Design review: a minibinder against a DUF1353 domain-containing protein

The target was a DUF1353 domain-containing protein from Pseudomonas, and the binder was a 78-residue minibinder.

Target sequence: MPFRSDLIVKAVNGSPLWDLVRPLFFVTANGRPVTVPAGYRTDLASVPRPVWWLVPRDDEMARRPAVVHDYIYTNLTRKFTKAEADLVFYQALQEEGMHKPLAWLMYSAVRIGGRGNWSA

Starting binder sequence: DNGWTIFAYWILDSRGDVLRAAFDVKESKDDLKRKFRRVVDSAGSSSGSDEYYRLVLHYYNPYTDDYDEEIYTRRRRR

Here is the predicted structure of the unmutated complex.
């Protein structure tokens, strides 16, 4: 069971952003825990540009995976490579029940376009 | 052959916006590469613009249940 908690967020007044109310717990396929802490602020932007023609930009199945992915990109760059983080995203999408072809397209999109978002 | 089939493709501009996309791909790889060249070469001219485009081929192998991709880049010169 890779996701160990629900995504619980509250809207930030006057902003399109959301804060996590409780931590989001995730475990990777190879047993690595990822905890996104309460208070983490995110835009819940779950769908990359190349797939906008297929899915809503706020797709339900992509929400928890995107939060985990964004957190790794901005906070866990010493623990994960970009390649590992993008594979975590792919795995997490499938765990949410996304059909594998669509999960692949989502994964491919972050592989192609995510390089500039990766924090040092 | 080795089982790999193209199940989808994208032609993207530099921003990642879709110019062309399809599932249920009927065209061969060579056909898609020719289409890509035509799409890029016929894009509207912007004086001094140095824009690049990508053809992304999405592959599926039913024997191994694996996915892969292949990317071609073409730069449109002014």
């Amino acid at each position: 069971m890779p996701f160990r908690s629900d995504l619980i967020v509250k809207a930030v007044n006057g902003s399109p952003l959301w804060d996590l109310v409780r931590p989001l717990f995730f475990v990777t396929a190879n047993g690595r825990p990822v905890t996104v802490p309460a208070g983490y602020r995110t835009d819940l932007a779950s769908v990359p540009r190349p797939v906008w023609w297929l899915v809503p930009r706020d797709d339900e199945m992509a929400r928890r995976p995107a939060v985990v992915h964004d957190y790794i990109y901005t906070n866990l760059t010493r623990k994960f490579t970009k390649a590992e983080a993008d594979l975590v995203f792919y795995q997490a999408l499938q765990e949410e029940g996304m059909h594998k072809p669509l999960a692949w397209l989502m994964y491919s999109a972050v592989r192609i376009g995510g390089r500039g978002n990766w924090s040092a | 052959d080795n089982g790999w089939t193209i199940f989808a493709y994208w032609i993207l501009d530099s921003r990642g916006d879709v110019l062309r996309a399809a599932f249920d791909v009927k065209e061969s790889k060579d056909d898609l590469k020719r289409k890509f060249r035509r799409v890029v070469d016929s894009a509207g001219s912007s004086s001094g613009s140095d824009e690049y485009y990508r053809l992304v081929l999405h592959y599926y192998n039913p024997y191994t249940d694996d996915y892969d991709e292949e990317i071609y880049t073409r730069r449109r010169r002014r």

The structures and binding outcomes below were all computed from predicted interfaces; none has been measured.

The site on the target combined a loop, Arg49 to Leu54, with helical residues including Lys100, Pro101, Trp104, Leu105, Ser108, Ala109 and Ile112. It was largely greasy and aromatic, with Trp53 and Trp104 prominent, but Arg49 and Lys100 added positive charge and Ser108 a polar spot. The binder met it mainly with strands. Its Phe7 and Trp10 reached the helical residues, Trp10 also met the target's Pro50 and Val51, and Val18, Ala21 and Phe23 gathered around the target's Trp53. Binder Asp17 and Asp65 formed salt bridges with target Arg49 and Lys100. Each step below made one or two swaps in the best design so far, called the incumbent.

1. The first step paired glycine 16 to lysine with histidine 58 to serine. Gly16, in a binder loop, lightly touched the target's Arg49 and Pro50; His58, on the third strand, hydrogen-bonded to the target's Trp104 and packed against Leu105. Once both swaps were made, the binder was predicted to grip the target far more loosely than the incumbent did, so the starting design stayed. The model gave no reliable placement, and therefore no new contacts to read. Losing the histidine's larger ring may have contributed, but the two swaps could not be separated.

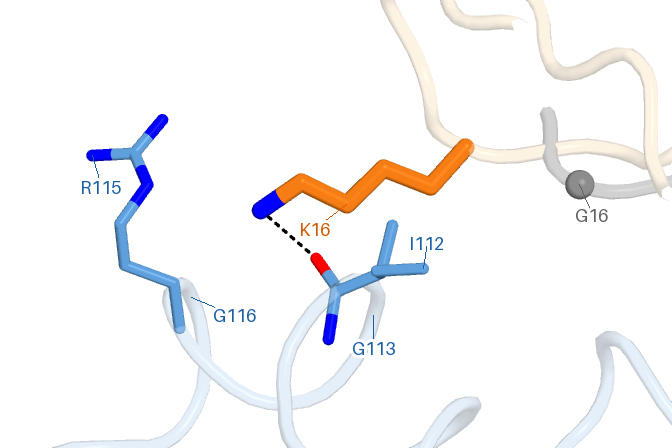
Close-up of glycine 16 to lysine, with the old side chain in gray, the new one in orange and the target's Ile112, Gly113, Arg115 and Gly116 in blue. In every panel, a dashed line is a polar contact in that particular model; the text follows the consensus of the predictions, so the two can differ.

2. Next came arginine 15 to lysine with valine 56 to serine. Arg15 sat in a loop, brushing the target's Arg49, and Val56 on the third strand packed against the target's Ile112. In our computational screen, the pair was predicted to leave binding about unchanged, and the incumbent was kept. Lys15 held no lasting contact and Ser56 made only a light one with Ile112. The smaller, more polar serine probably gave up some greasy contact, though at little predicted cost.

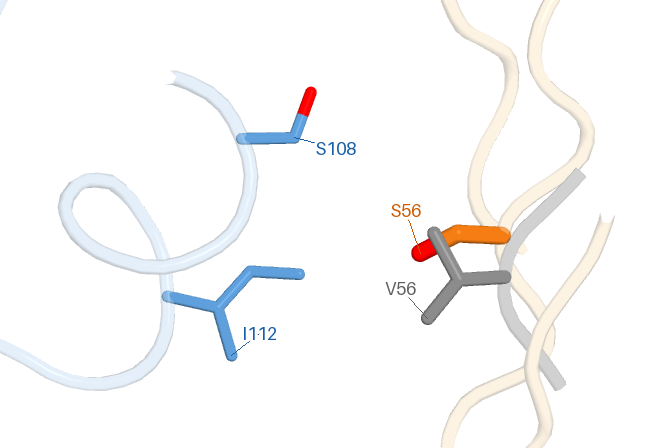
Close-up of valine 56 to serine, with the target's Ser108 and Ile112.

3. This step joined arginine 54 to tyrosine and glutamate 69 to leucine. Arg54, on the third strand, lay against the target's Ile112; Glu69, on the fourth, packed on the target's Trp104 and hydrogen-bonded to Ser108. Had the binder carried both swaps, its affinity for the target was expected to fall, and the incumbent stayed. Tyr54 found no steady partner. Leu69 packed on Trp104 and Ser108 but, having no polar group, could not keep the hydrogen bond, a likely part of the loss.

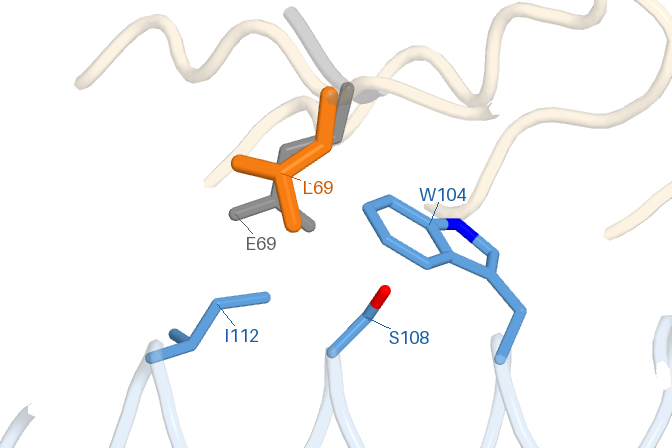
Close-up of glutamate 69 to leucine, with the target's Trp104, Ser108 and Ile112.

4. Arginine 15 to histidine was combined with valine 56 to proline. As before, Arg15 brushed the target's Arg49 and Val56 packed on its Ile112. The two swaps made predicted binding much weaker, and the design was not carried forward. No trustworthy pose came back, so the contacts could not explain the drop. Proline's rigid ring may have suited the strand poorly, but histidine 15 was not tested alone.

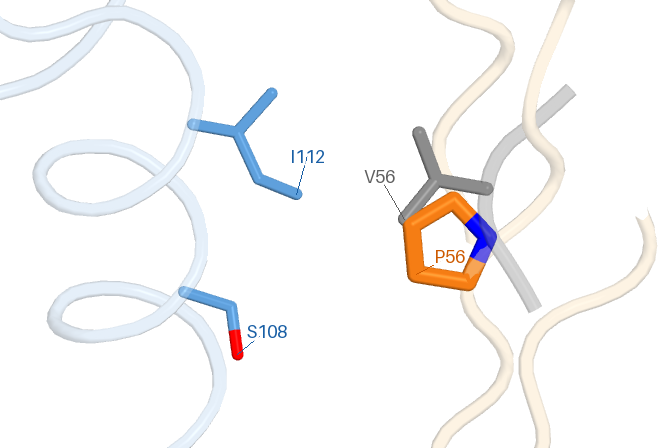
Close-up of valine 56 to proline, with the target's Ser108 and Ile112.

5. Phenylalanine 7 to glutamate was made alongside valine 18 to threonine. Phe7, on the first strand, packed on the target's Trp104 and Leu105, while Val18, in the following loop, packed on the target's Pro50 and Trp53. Once these swaps were in place, the binder was predicted to hold the target far more loosely than the incumbent did, which therefore remained. The binder was no longer placed with any confidence. A charged glutamate in place of a greasy ring was the likelier problem, though the pairing left that unproven.

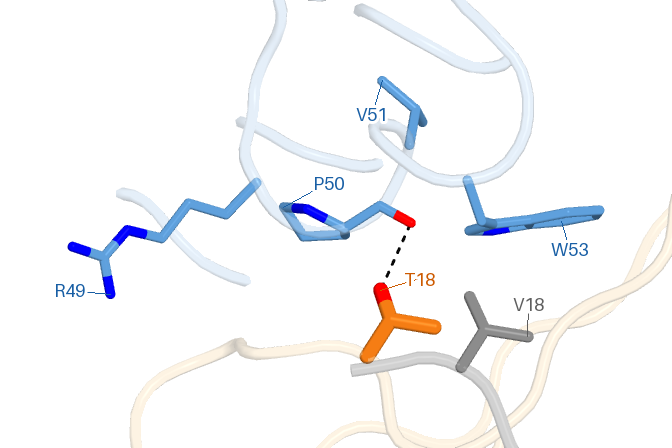
Close-up of valine 18 to threonine, with the target's Arg49, Pro50, Val51 and Trp53.

6. Here phenylalanine 7 to isoleucine was paired with arginine 54 to leucine. Phe7 still covered the target's Trp104 and Leu105, and Arg54 its Ile112. In our computational screen, this pair was predicted to weaken binding severely, and the incumbent was retained. Again the model settled on no dependable arrangement. Isoleucine is greasy but not aromatic, so the missing ring may have mattered; the second swap kept the question open.

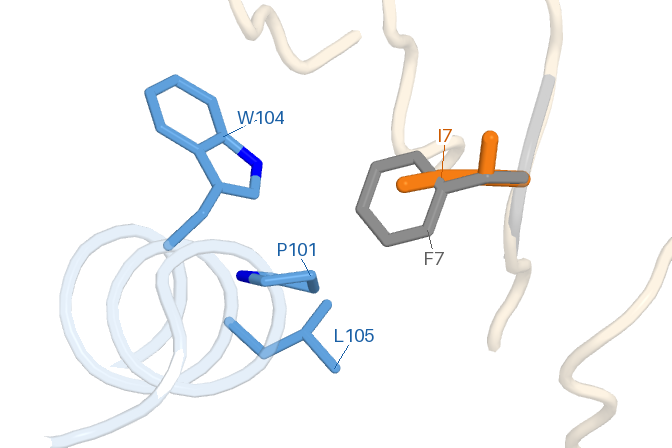
Close-up of phenylalanine 7 to isoleucine, laid onto the earlier design's pose, with the target's Pro101, Trp104 and Leu105.

7. Phenylalanine 7 to leucine was made alone, at the same contact with the target's Trp104 and Leu105. With leucine there, the binder's affinity for the target was expected to fall a long way, and the swap was dropped. No usable pose emerged. Because nothing else had changed, this loss belonged to position 7: leucine kept the greasiness but lost the aromatic ring, the probable reason.

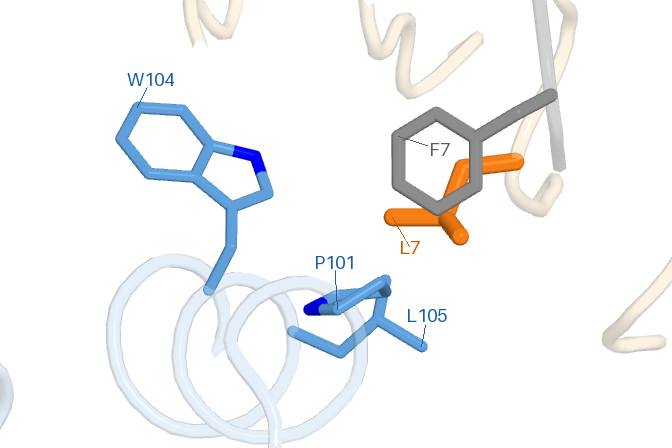
Close-up of phenylalanine 7 to leucine, with the target's Pro101, Trp104 and Leu105.

8. Another single swap was histidine 58 to lysine. His58 hydrogen-bonded to the target's Trp104 and packed on Leu105. The swap made predicted binding much weaker, leaving the incumbent in place. The interface could not be placed reliably. Lysine, a flexible charged chain, was probably a poor stand-in for a compact ring at this largely greasy spot.

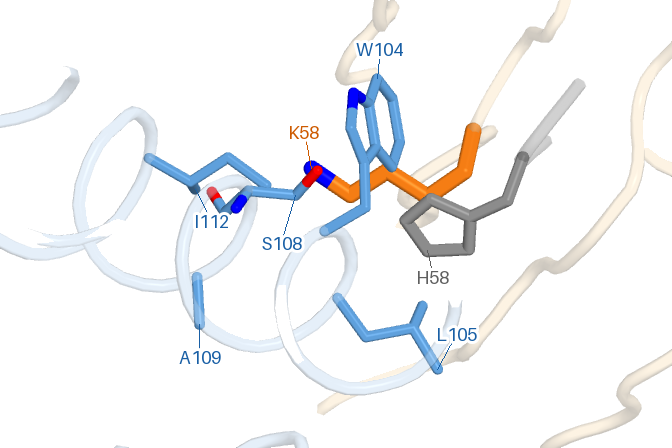
Close-up of histidine 58 to lysine, with the target's Trp104, Leu105, Ser108, Ala109 and Ile112.

9. Valine 18 to tyrosine came with aspartate 68 to threonine. Val18 packed on the target's Pro50 and Trp53; Asp68, on the fourth strand, lightly touched the target's Trp104. Once both were made, the binder was predicted to grip the target more tightly than the incumbent did, and this design became the new incumbent. Tyr18 packed on Trp53, Thr68 kept its light touch, and Arg54 lost its packing on Ile112. An aromatic ring against the target's Trp53 may have helped, but the gain belonged to the pair.

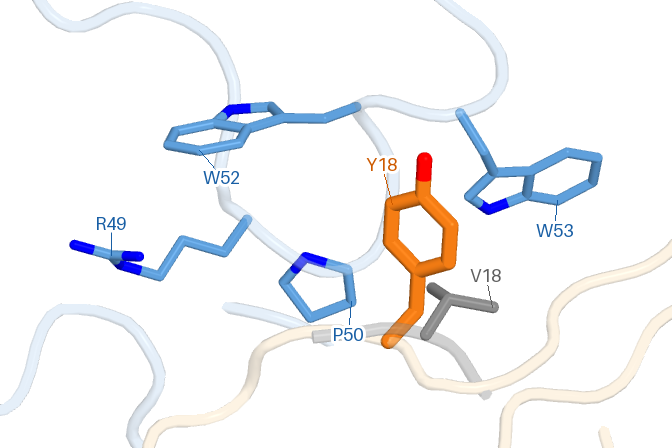
Close-up of valine 18 to tyrosine, with the target's Arg49, Pro50, Trp52 and Trp53.

10. On the new incumbent, alanine 21 to glycine was joined by histidine 58 to asparagine. Ala21, on the second strand, packed on the target's Trp53, and His58 held its hydrogen bond to Trp104 and its packing on Leu105. In our computational screen, the combination was predicted to weaken binding greatly, so it was not kept. Gly21 only grazed Trp53, while Asn58 bonded to Trp104 and Ser108 and packed on Trp104 and Leu105. Binder Trp10 also gained Trp53. These contacts did not explain the size of the loss.

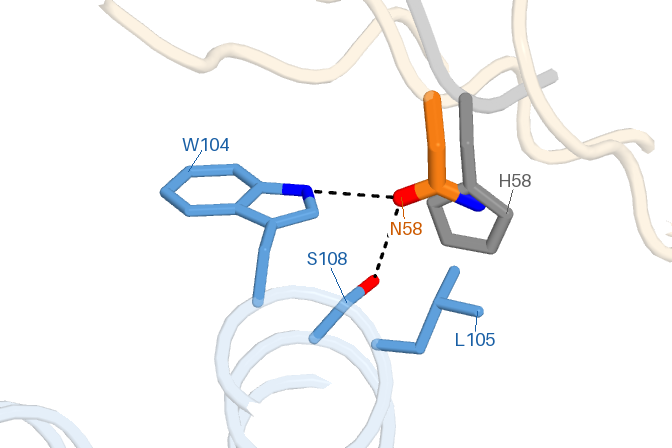
Close-up of histidine 58 to asparagine, with the target's Trp104, Leu105 and Ser108.

11. Arginine 15 to lysine returned, now with tyrosine 67 to arginine. Arg15 placed its positive charge near the target's Arg49, and Tyr67, on the fourth strand, packed on the target's Lys100, Pro101 and Trp104. Had the binder carried this pair, its affinity was expected to drop sharply; the incumbent stayed. No firm pose was available. Arginine 67 would have put positive charge near Lys100, a plausible source of trouble.

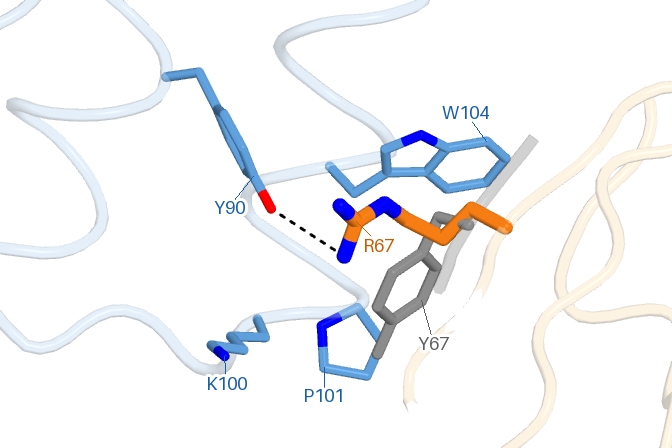
Close-up of tyrosine 67 to arginine, with the target's Tyr90, Lys100, Pro101 and Trp104.

12. Serine 28 to threonine was paired with glutamate 69 to tyrosine. Ser28, in a loop, had no steady contact with the target; Glu69 packed on the target's Trp104 and hydrogen-bonded to Ser108. The two swaps made predicted binding stronger, and the design became the incumbent. Thr28 still met nothing steadily, whereas Tyr69 packed on Trp104, Ser108 and Ile112, and His58 gained packing on Trp104. Tyrosine's broad ring probably paid for the lost hydrogen bond, although its partner swap was not ruled out.

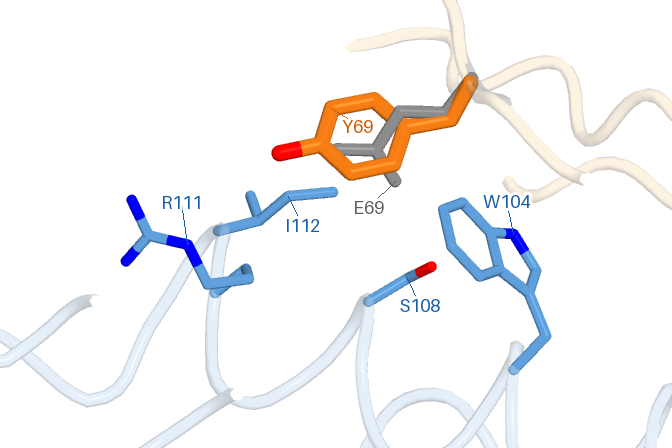
Close-up of glutamate 69 to tyrosine, with the target's Trp104, Ser108, Arg111 and Ile112.

13. Two tyrosines were replaced together: tyrosine 18 to arginine and tyrosine 69 to aspartate. Tyr18 packed on the target's Trp53, and Tyr69 on Trp104, Ser108 and Ile112. Once they were replaced, the binder was predicted to grip the target about as tightly as the incumbent did, which was kept. Arg18 still packed on Trp53; Asp69 hydrogen-bonded to Trp104 and Ser108 and packed on Trp104. Those polar contacts may have offset the lost ring, even as His58 gave up its contacts with Trp104.

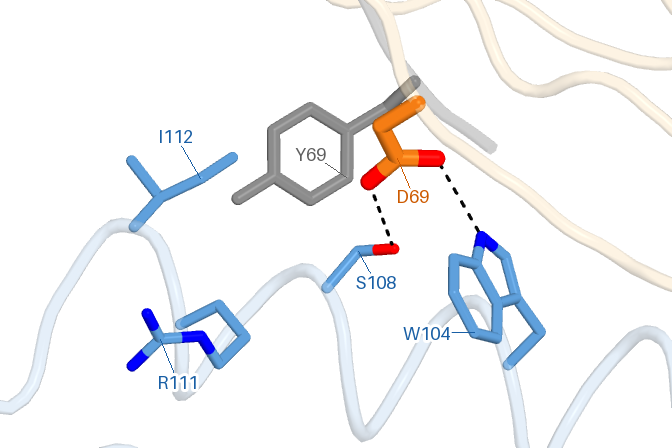
Close-up of tyrosine 69 to aspartate, with the target's Trp104, Ser108, Arg111 and Ile112.

14. Histidine 58 to glutamine was made with isoleucine 71 to methionine. His58 now bonded to and packed on the target's Trp104, also packing on Leu105, and Ile71, on the fourth strand, packed on Ile112. In our computational screen, these swaps were predicted to weaken binding by a wide margin, and the incumbent held. The pose was too uncertain to yield contacts. Glutamine is polar but has no ring, which may have counted against it; methionine's share was unknown.

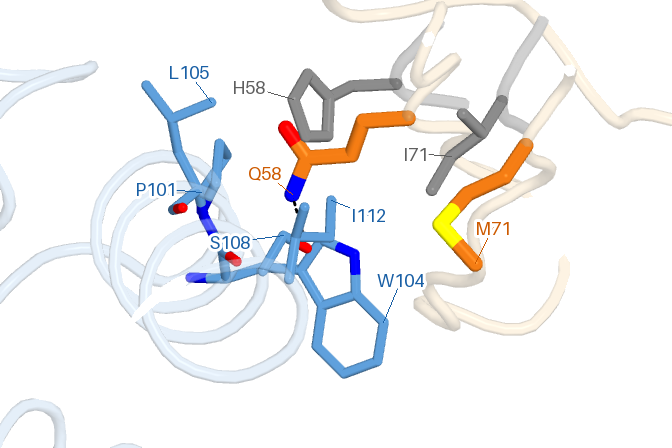
Close-up of histidine 58 to glutamine and isoleucine 71 to methionine, with the target's Pro101, Trp104, Leu105, Ser108 and Ile112.

15. Alanine 21 to glycine reappeared, with phenylalanine 23 to lysine. Ala21 packed on the target's Trp53, and Phe23, also on the second strand, on Trp53, Leu54, Pro101 and Leu105. With both swaps aboard, the binder's affinity was expected to hold roughly steady, and the incumbent stayed. Gly21 barely met Trp53 and Lys23 kept only Leu54, while Trp10 gained Val51. Phe7 lost Pro101 and His58 lost its packing on Trp104. So many lost contacts would suggest a weaker result, and the contacts did not show why it held.

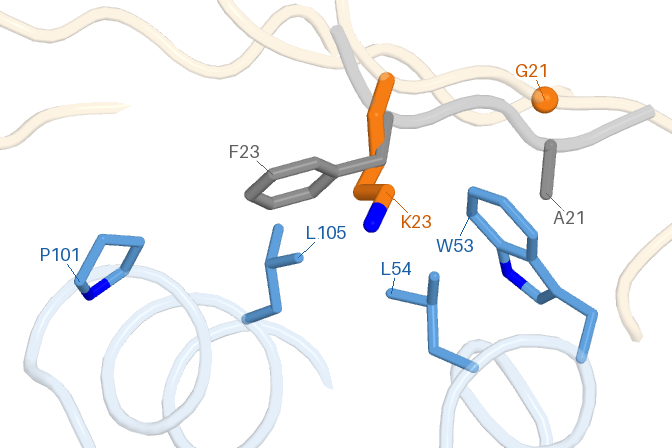
Close-up of phenylalanine 23 to lysine and alanine 21 to glycine, with the target's Trp53, Leu54, Pro101 and Leu105.

16. Aspartate 17 to serine was combined with arginine 54 to lysine. Asp17, in a loop, formed a salt bridge with the target's Arg49, and Arg54 lightly touched its Ile112. The pair made predicted binding little different, so the incumbent was retained. Uncharged Ser17 could only brush Arg49, while Lys54 packed on Ile112 and Phe7 lost Pro101. The firmer contact at 54 may have offset the missing salt bridge.

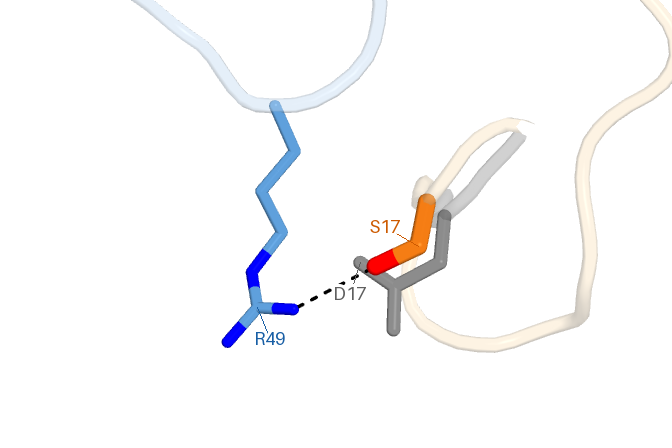
Close-up of aspartate 17 to serine, with the target's Arg49.

17. Phenylalanine 7 to tyrosine was paired with glycine 16 to valine. Phe7 packed on the target's Pro101, Trp104 and Leu105, and Gly16 lightly touched Arg49 and Pro50. Once both were changed, the binder was predicted to hold on far more loosely than the incumbent did, and the design was set aside. No credible pose remained. Tyrosine kept the ring but added a polar hydroxyl, which may have been unwelcome in a greasy contact; valine 16 could also have contributed.

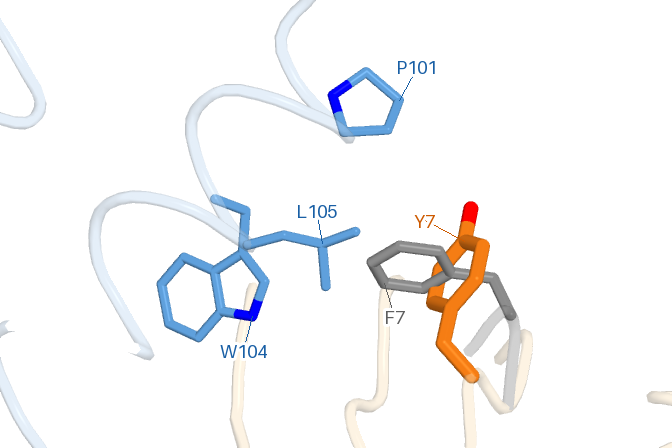
Close-up of phenylalanine 7 to tyrosine, laid onto the earlier design's pose, with the target's Pro101, Trp104 and Leu105.

18. Alanine 8 to serine was joined by glycine 16 to histidine. Ala8, on the first strand, grazed the target's Leu105, and Gly16 grazed Arg49 and Pro50. In our computational screen, the pair was predicted to leave binding about where it was, and the incumbent stayed. Ser8 lightly touched Trp53 and Leu105, His16 packed on Pro50 and Ile112, Trp10 gained Val51, and Tyr69 gained Arg111. The larger histidine probably reached further, but the added contacts brought no clear predicted gain.

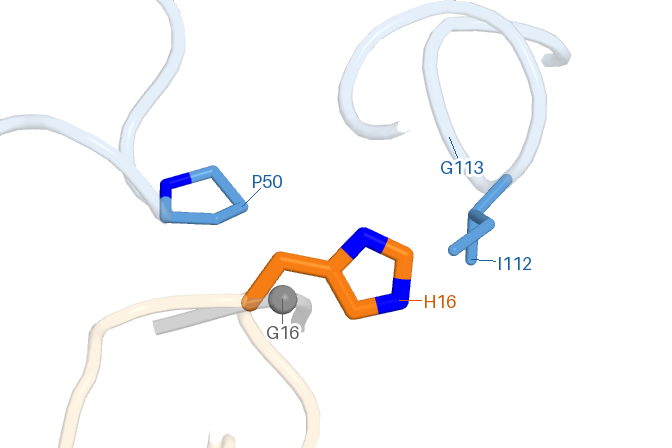
Close-up of glycine 16 to histidine, with the target's Pro50, Ile112 and Gly113.

19. Leucine 12 to threonine was made alone. Leu12, on the first strand, packed on the target's Pro50. With threonine there, the binder's affinity for the target was expected to rise, and the swap was carried forward. Thr12 still packed on Pro50, while Trp10 gained Val51 and Arg54 regained its packing on Ile112. The gain belonged to this swap, and those neighboring contacts may have contributed, though they did not fully explain it.

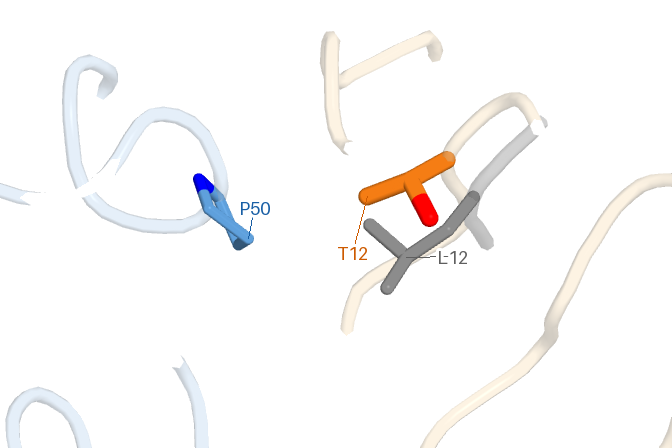
Close-up of leucine 12 to threonine, with the target's Pro50.

This last incumbent was the overall best, predicted to bind far better than the starting design. It carried threonine 12, tyrosine 18, threonine 28, threonine 68 and tyrosine 69.

Final binder sequence: DNGWTIFAYWITDSRGDYLRAAFDVKETKDDLKRKFRRVVDSAGSSSGSDEYYRLVLHYYNPYTDDYTYEIYTRRRRR

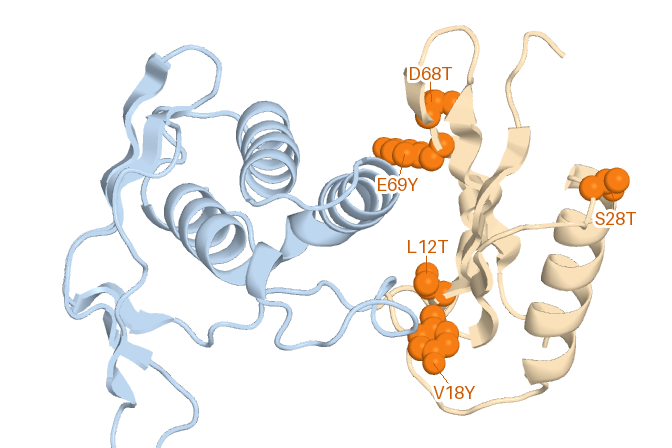
The whole final complex, with the target in pale blue, the binder in pale orange, and the side chains that differ from the start as orange spheres.

What this target wants from a binder

The predictions most clearly favored phenylalanine at binder position 7, against the target's Pro101, Trp104 and Leu105. Leucine alone was predicted to be much worse, and glutamate, isoleucine and tyrosine fared as badly in pairs. Histidine 58, beside Trp104 and Leu105, was nearly as firm a choice: lysine alone failed badly in the predictions, as did pairs containing serine, asparagine or glutamine. Asparagine kept the hydrogen bond, so that bond alone did not appear to be enough.

Around the target's Trp53, a side chain at position 18 that could lie against the indole looked useful. Tyrosine arrived with a predicted gain, and arginine was tolerated in a pair. At position 69, tyrosine's broad contact with Trp104, Ser108 and Ile112 was favored, aspartate was tolerated, and leucine came with a loss; all were paired. Threonine at 12, facing Pro50, had the clearest support of the swaps carried forward, because it was tested alone.

Other positions call for more caution. Tyrosine 67 is worth keeping near Lys100, where arginine accompanied a large predicted loss. At 54, lysine was tolerated, while tyrosine and leucine appeared in losing pairs. At 56, serine was tolerated, but proline is best avoided. The salt bridge from Asp17 to Arg49 looked helpful at most, since serine there cost little in its pair. Trp10 made broad contacts throughout but was never varied, so its importance remains an inference.

Overall, the predictions favor keeping the ring at 7 and the histidine at 58, placing broad side chains against Trp53 and Trp104, and avoiding added positive charge near Lys100.